User: A proline on an exposed loop marks this site on a bacterial PadR family transcriptional regulator. How does the starting minibinder meet it?

Target: MSNKNTDFNEAEVIEQQAKKFQKELNSGTVALMLLSVISQSKSPMYGYEIAKSLQLGNDHKQGAIYPVLRNLNSKGLLNCEVQLSESGPPRKYFSISPLGIKVLKQWESTWRAAQAQVNNILGLSEHNE

Starting binder: SDEEEESLRLYARMRRDLLAYMEEHGIPEEYAEDLFEMLVDFIYPLADKKGITANELVNRLYSDEELLEEFGEYIEEAVAALEAQ

Predicted complex (target, then binder):
């Protein structure tokens, strides 16, 4: 294989960097998205339901959200209830706590500031807030 | 109920078998709780797709080679996802 790069090799680099960037974005925002999805539900949600809600409109595979859910619960941002079943193993259901609601509001504020900063640097003037 | 107690016994057996699998395959013990809960979440929609209860699905695991393969593939994906954290 020669070092005469083709558009094919350039396309591979672009795809790899796009996947890496997406992974970094997901890692930095998953807790925010999980709290938001759970807070909008009228009832407690189990992991599959939460993961499915994060994938609305896409065929993206579910990431490992359980470590994040467990961490949010350990910090008191989520309540966790184990529900027994007659037809399957017990499932853990999550709901947002009063502290979680307050933290989510602060995280939303932080997100809006970060979004405005990034958009300003990128030259997206219609989003300068 | 008697059905809930049977579910709990099956749950305990699944957990024990997962721990043995993890030890055999060198999977870090610290992943056990998360990996098991990910398996529980995997089981319900899979059972629903197959038109059976989650308990029936898990009971078939012990004698259904194709189902064992599906679980193994999921476990590999789940471990990879945990390691990417």
């Amino acid at each position: 294989m020669s070092n005469k790069n083709t558009d094919f090799n350039e396309a591979e680099v672009i795809e790899q960097q796009a996947k890496k960037f997406q992974k970094e974005l997901n890692s930095g925002t998953v807790a925010l998205m999980l709290l938001s999805v759970i807070s909008q539900s009228k009832s407690p949600m189990y992991g599959y339901e939460i993961a499915k809600s994060l994938q609305l409109g896409n065929d993206h595979k579910q990431g490992a959200i359980y470590p994040v859910l467990r961490n949010l619960n350990s910090k008191g941002l989520l309540n966790c209830e184990v529900q027994l079943s007659e037809s399957g193993p017990p499932r853990k259901y999550f709901s947002i706590s009063p502290l979680g609601i307050k933290v989510l509001k602060q995280w939303e504020s932080t997100w809006r500031a970060a979004q405005a900063q990034v958009n300003n640097i990128l030259g997206l003037s219609e989003h300068n807030e | 109920s008697d059905e809930e107690e049977e579910s709990l016994r099956l749950y305990a057996r699944m957990r024990r078998d997962l721990l043995a699998y993890m030890e055999e395959h060198g999977i870090p013990e610290e992943y056990a709780e998360d990996l098991f809960e990910m398996l529980v979440d995997f089981i319900y929609p899979l059972a629903d797709k197959k038109g059976i209860t989650a308990n029936e699905l898990v009971n078939r695991l012990y004698s259904d080679e194709e189902l064992l393969e599906e679980f193994g593939e999921y476990i590999e994906e789940a471990v990879a996802a945990l390691e990417a954290q």

Model: That proline is target P89, and binder Y11, V40 and Y44 gather around it. The binder's first and third helices hydrogen-bond to the backbone of the same loop, while its second helix reaches across to target Y48, Y66 and R70. Every structure and outcome here comes from computational prediction, not measurement.

User: What do the binder mutations E33K and D41N do?

Model: This variant scores below the start. In helix 2, K33 gives up the salt bridge to target K92. D41 rested against target G47, and N41 adds hydrogen bonds to the backbone of target G47 and Y48. Losing negative charge may outweigh those bonds, though the two effects cannot be separated.

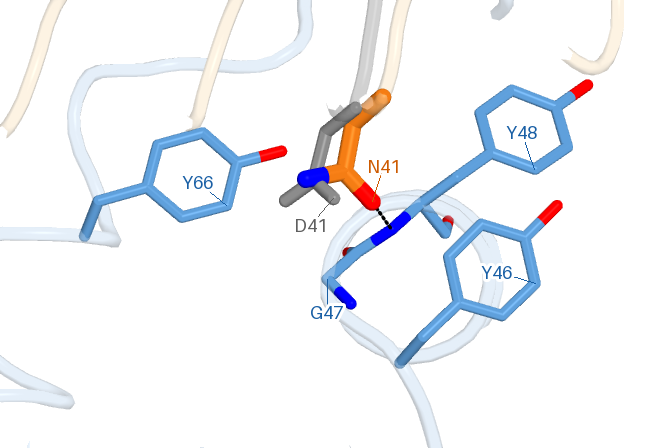
D41N near target Y46, G47, Y48 and Y66, with the old side chain gray, the new one orange and target residues blue. Throughout, dashed lines are the polar contacts of just the one model drawn; some don't hold up in repeat predictions, and the text doesn't count them.

User: And E4D with N55A?

Model: The pair scores level with the start. In helix 1, D4 trades a like-charge approach to target E86 for contact with target L84. In helix 3, A55 keeps the hydrogen bond to target S87, which joins two backbones and so needs no particular side chain.

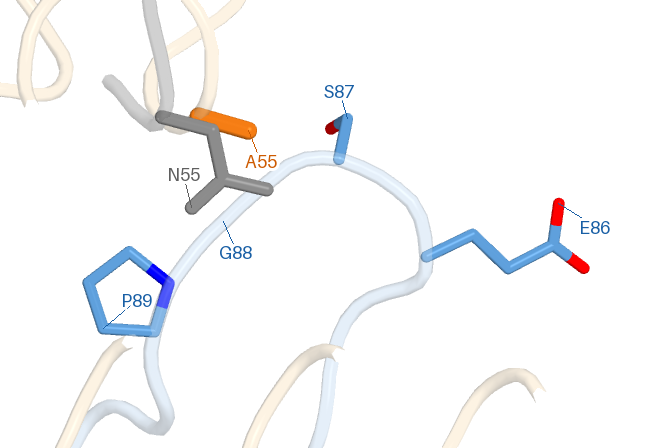
N55A beside target E86, S87, G88 and P89.

User: How about D41T with L82M?

Model: That is computed to be unfavorable. T41 still touches target G47 and adds target Y48, while M82 in helix 4 lies against target P67 as leucine did. The contacts offer little explanation, although the aspartate's charge is again missing.

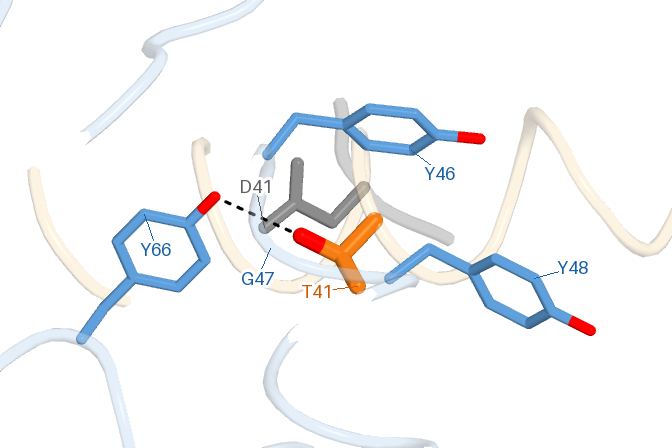
D41T among target Y46, G47, Y48 and Y66.

User: What does Y44H do alone?

Model: It scores far below the start. This helix 2 tyrosine lies against target G88, P89 and R91 and hydrogen-bonds to the proline's backbone. With histidine, the binder cannot be placed reliably. The smaller ring probably cannot supply both the packing and the reach for that bond.

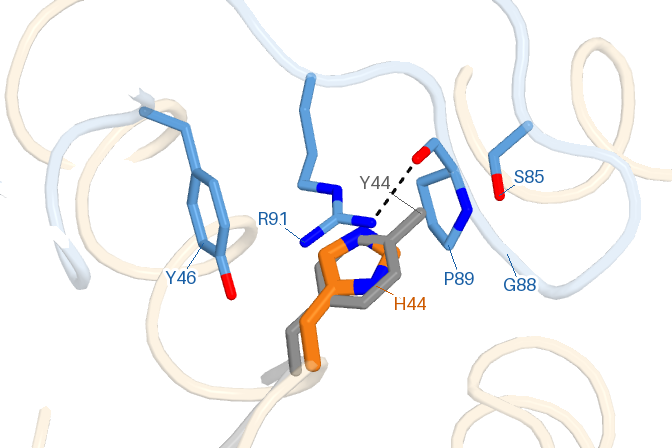
Y44H with target G88, P89 and R91.

User: What about V40F and P45Y?

Model: Together they are computed to be strongly unfavorable. V40 touched target P89 and P45 touched target Y48, but with two aromatic rings there, the arrangement of the complex becomes uncertain. Crowding along helix 2 is plausible, from either mutation.

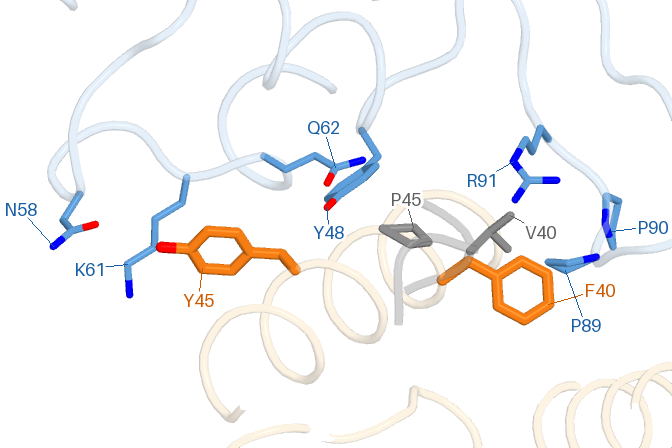
V40F and P45Y near target Y48, P89 and R91.

User: What happens with L61S?

Model: It scores above the start and becomes the best design so far. Neither leucine nor serine at this helix 3 position keeps a contact with the target, so the interface does not explain the gain. An indirect effect on how the binder's helices settle is possible.

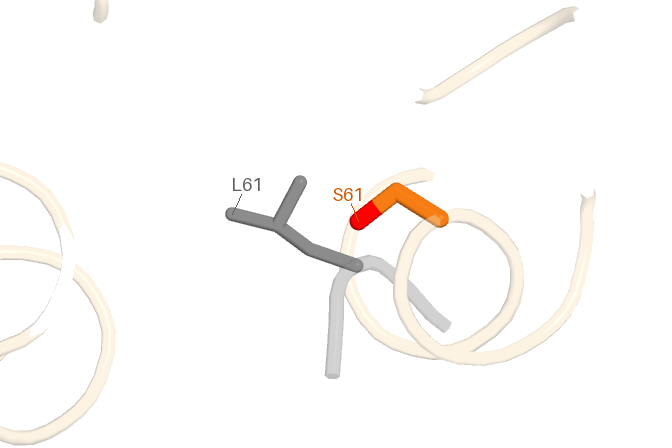
L61S, with no target residue near enough to draw.

User: Building on that, what do Y11V and D41H do?

Model: They score below the L61S design. In helix 1, V11 keeps tyrosine's contact with target P89 and adds target P90. H41 leaves target Y46 and G47 for target Y48, Q62, G63 and Y66. Histidine may fit the aspartate's niche poorly, or the lost tyrosine ring may be the cost.

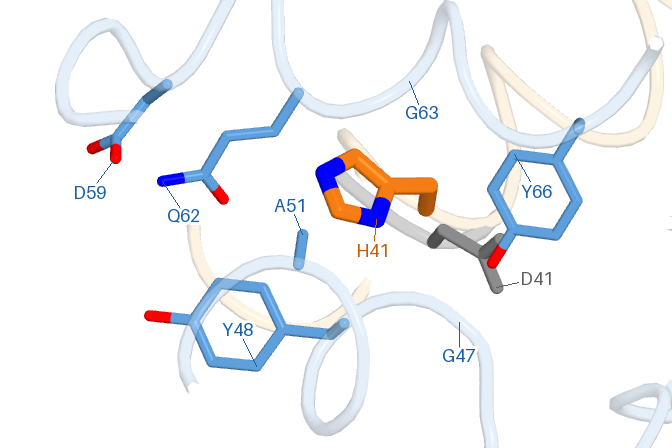
D41H near target Y48, Q62, G63 and Y66.

User: And E3G with A54P?

Model: This variant scores above the best design so far, and both mutations carry forward. G3 removes a negative charge close to target E86. At the start of helix 3, P54 replaces a backbone hydrogen bond to target S87 with packing against target S87 and G88. Less repulsion could help, as could proline's rigidity, which often suits the beginning of a helix.

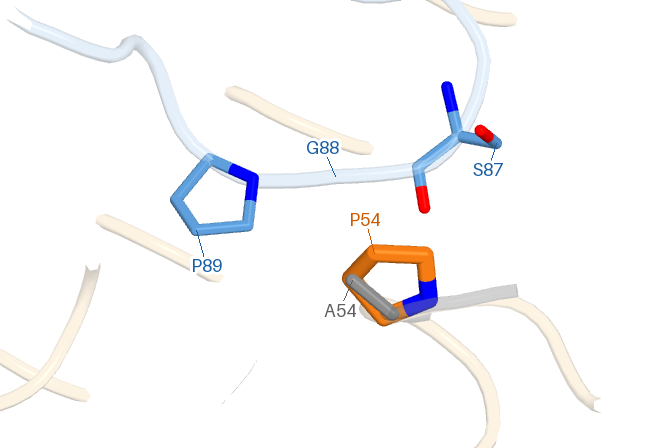
A54P beside target S87, G88 and P89.

User: What does A84E do?

Model: It is computed to be roughly neutral and is not kept. The backbone of A84 in helix 4 hydrogen-bonded to target K23, which E84 only grazes. That peripheral bond seems to matter little.

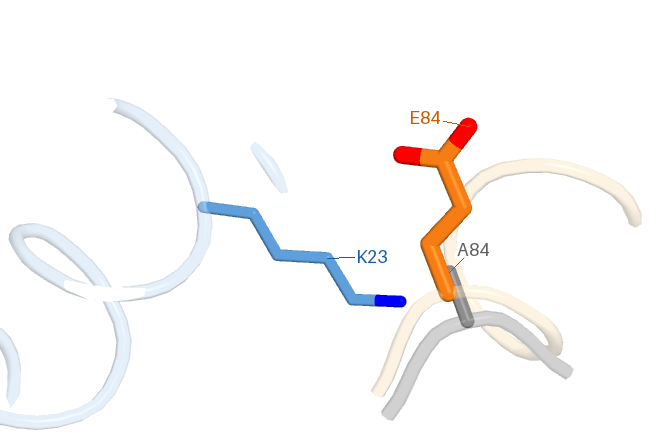
A84E beside target K23.

User: How do D34W and M38K fare?

Model: They score far below the best design so far. In helix 2, W34 loses the salt bridge to target R70 and the packing on target P67. K38 keeps methionine's contact with target G63 but loses target Y66. Binder E37 picks up a bridge to target R70, apparently too little to compensate.

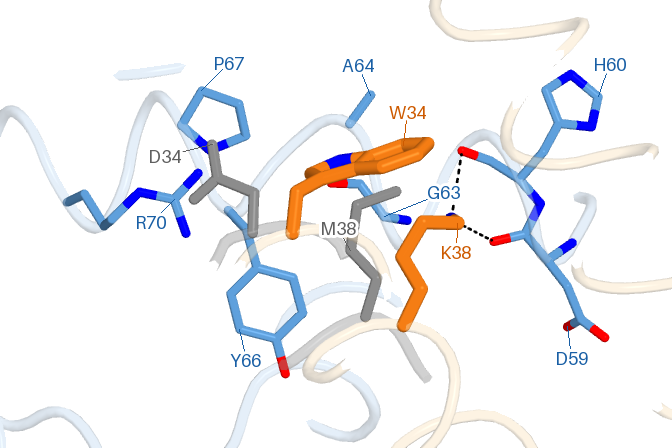
D34W and M38K facing target G63, Y66, P67 and R70.

User: And M38S by itself?

Model: The mutation is computed to be unfavorable. Methionine lay against target G63 and Y66, which serine hardly reaches. Glycine leaves an open patch on a helix surface, and a long nonpolar side chain probably covers it better.

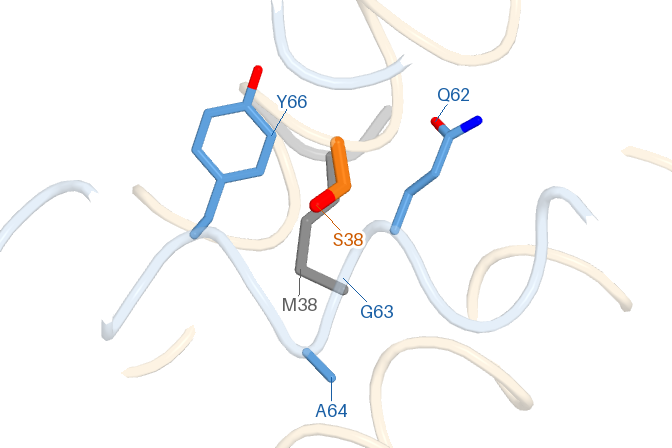
M38S near target Q62, G63, A64 and Y66.

User: What about P45A?

Model: It scores below the best design so far. Alanine still touches target Y48, but elsewhere the salt bridge from binder E37 to target K92 disappears and binder M38 shifts. Proline may help by shaping helix 2 and positioning its other side chains.

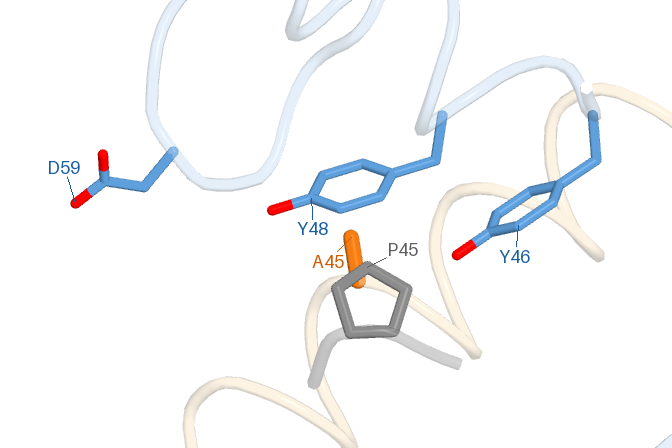
P45A with target Y46, Y48 and D59.

User: What comes of E4N with E37G?

Model: The pair is computed to be unfavorable. N4 sheds a like charge near target E86 but also most of its packing on target L84 and E86. G37 loses the bridge to target K92 and nearly all contact with target Y66. Either loss could matter, and glycine also tends to loosen a helix.

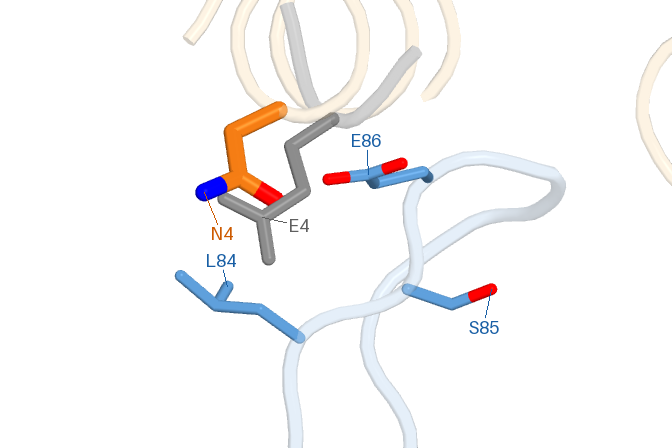
N4 in place of E4 (E4N), beside target L84, S85 and E86.

User: And E37M with V58I?

Model: This variant is computed to be favorable and becomes the best design so far. M37 gives up the salt bridge yet still lies against target Y66 and K92, and now reaches target F94. In helix 3, I58 touches target P89, where valine had no lasting contact. Added nonpolar packing is the likely reason, though neither mutation can take sole credit.

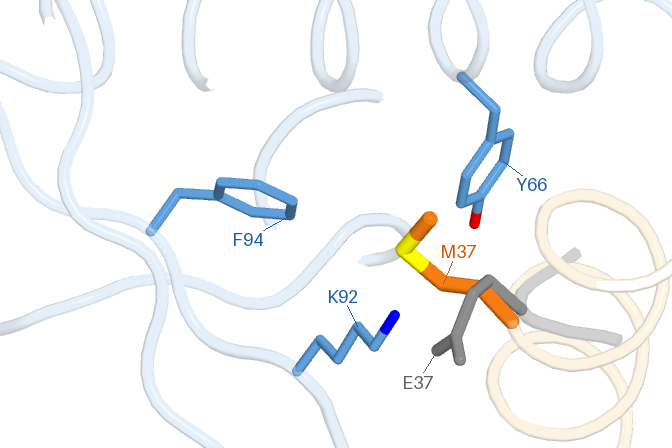
E37M among target Y66, K92 and F94.

User: What if that methionine changes again, as M37I?

Model: It scores about the same, so methionine stays. Isoleucine holds on to target Y66 and K92 but misses target F94, which suggests that reaching the phenylalanine is dispensable.

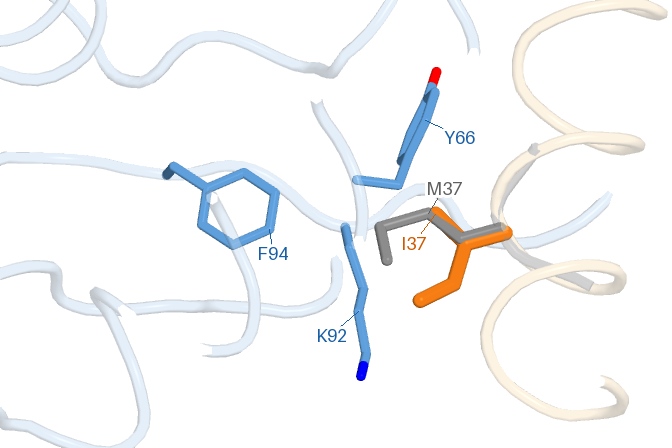
M37I among target Y66, K92 and F94.

User: How about D41L and E77T?

Model: They score below the best design so far. D41 now hydrogen-bonds to target Y66 and the backbone of target G47, which leucine's side chain cannot do. In helix 4, T77 still touches target H60 but loses glutamate's hydrogen bond to it. Either polar loss could account for the drop.

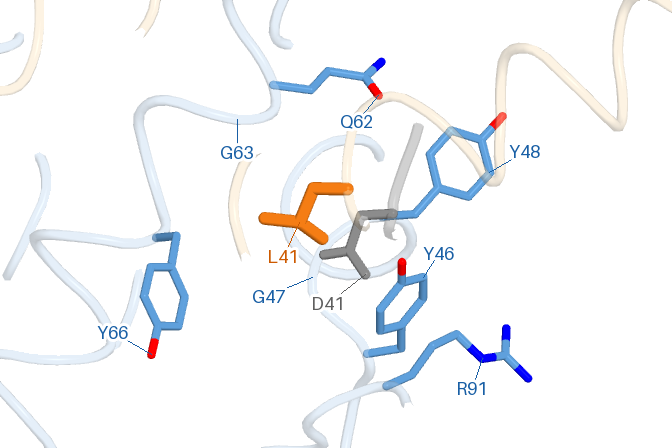
D41L near target Y46, G47, G63 and Y66.

User: What do S7Y and L39F do?

Model: They are computed to be strongly unfavorable. S7 in helix 1 hydrogen-bonds to the backbone of target S85, E86 and G88. Tyrosine instead rests on target P89 and P90, and the binder's first residues lose contacts with target L84 and E86. Position 39 has no lasting target contact either way, though an internal effect is possible.

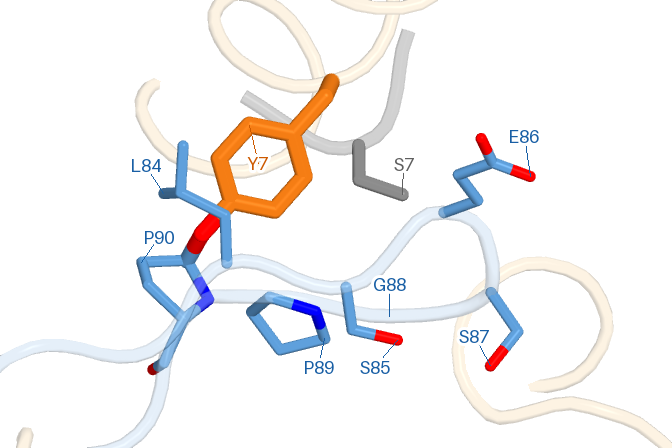
S7Y along the target loop from L84 to P90.

User: And S7K with T53H?

Model: This variant scores far below the best design so far. K7 loses serine's hydrogen bonds and only brushes target E86, while H53, in a binder loop, touches target S87 as threonine did. The contacts point toward position 7, without isolating it.

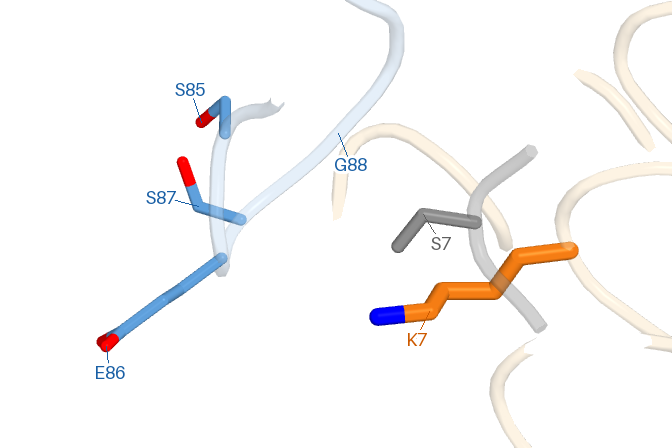
S7K beside target S85, E86, S87 and G88.

User: What about S7L with E77R?

Model: That pair is also computed to be highly unfavorable. L7 cannot make serine's bonds to the target loop, and R77 loses contact with target H60. The binder's first residues again lose contacts, as with tyrosine and lysine, suggesting that bulk at position 7 pushes helix 1 off the loop.

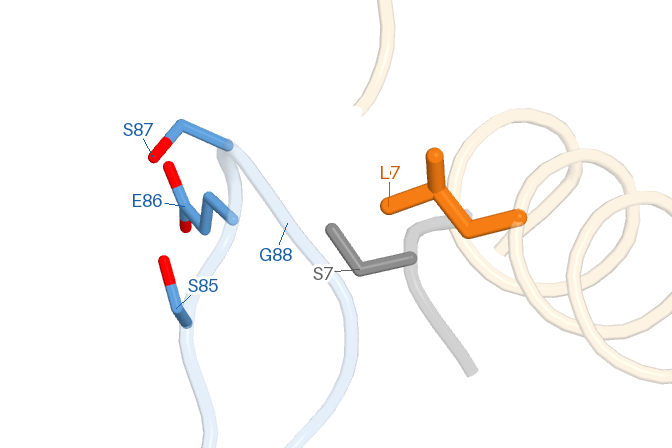
S7L beside target S85, E86, S87 and G88.

User: Which design comes out best overall?

Model: The one carrying E3G, E37M, A54P, V58I and L61S. It scores far above the start, and its interface is predicted with confidence.

Final binder: SDGEEESLRLYARMRRDLLAYMEEHGIPEEYAEDLFMMLVDFIYPLADKKGITPNELINRSYSDEELLEEFGEYIEEAVAALEAQ

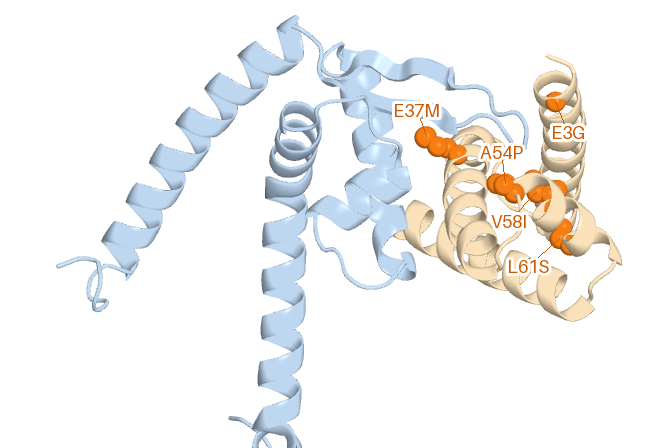
The whole final complex, with the target pale blue, the binder pale orange and side chains that differ from the start as orange spheres.

User: So what does this target want from a binder?

Model: The predictions favor a close fit around the target loop from S85 to P90. Binder Y44 supplies an aromatic ring and a hydrogen bond at target P89, with binder Y11, V40 and I58 packing around it. Small, polar S7 bonds to the loop's backbone. Binder P54 and the removal of an acid at position 3 are favored as a pair.

Toward the target's helices, the predictions favor aspartate at binder position 34 for target R70, nonpolar methionine or isoleucine at 37, methionine at 38, a hydrogen-bonding aspartate at 41 and proline at 45. Serine is favored at binder position 61 for reasons the contacts do not reveal.

They disfavor histidine at binder position 44, serine at 38 and alanine at 45. On the less certain evidence of paired mutations, they also argue against bulk at 7, aromatic rings at both 40 and 45, glycine at 37, and replacing the acids at 34, 41 or 77.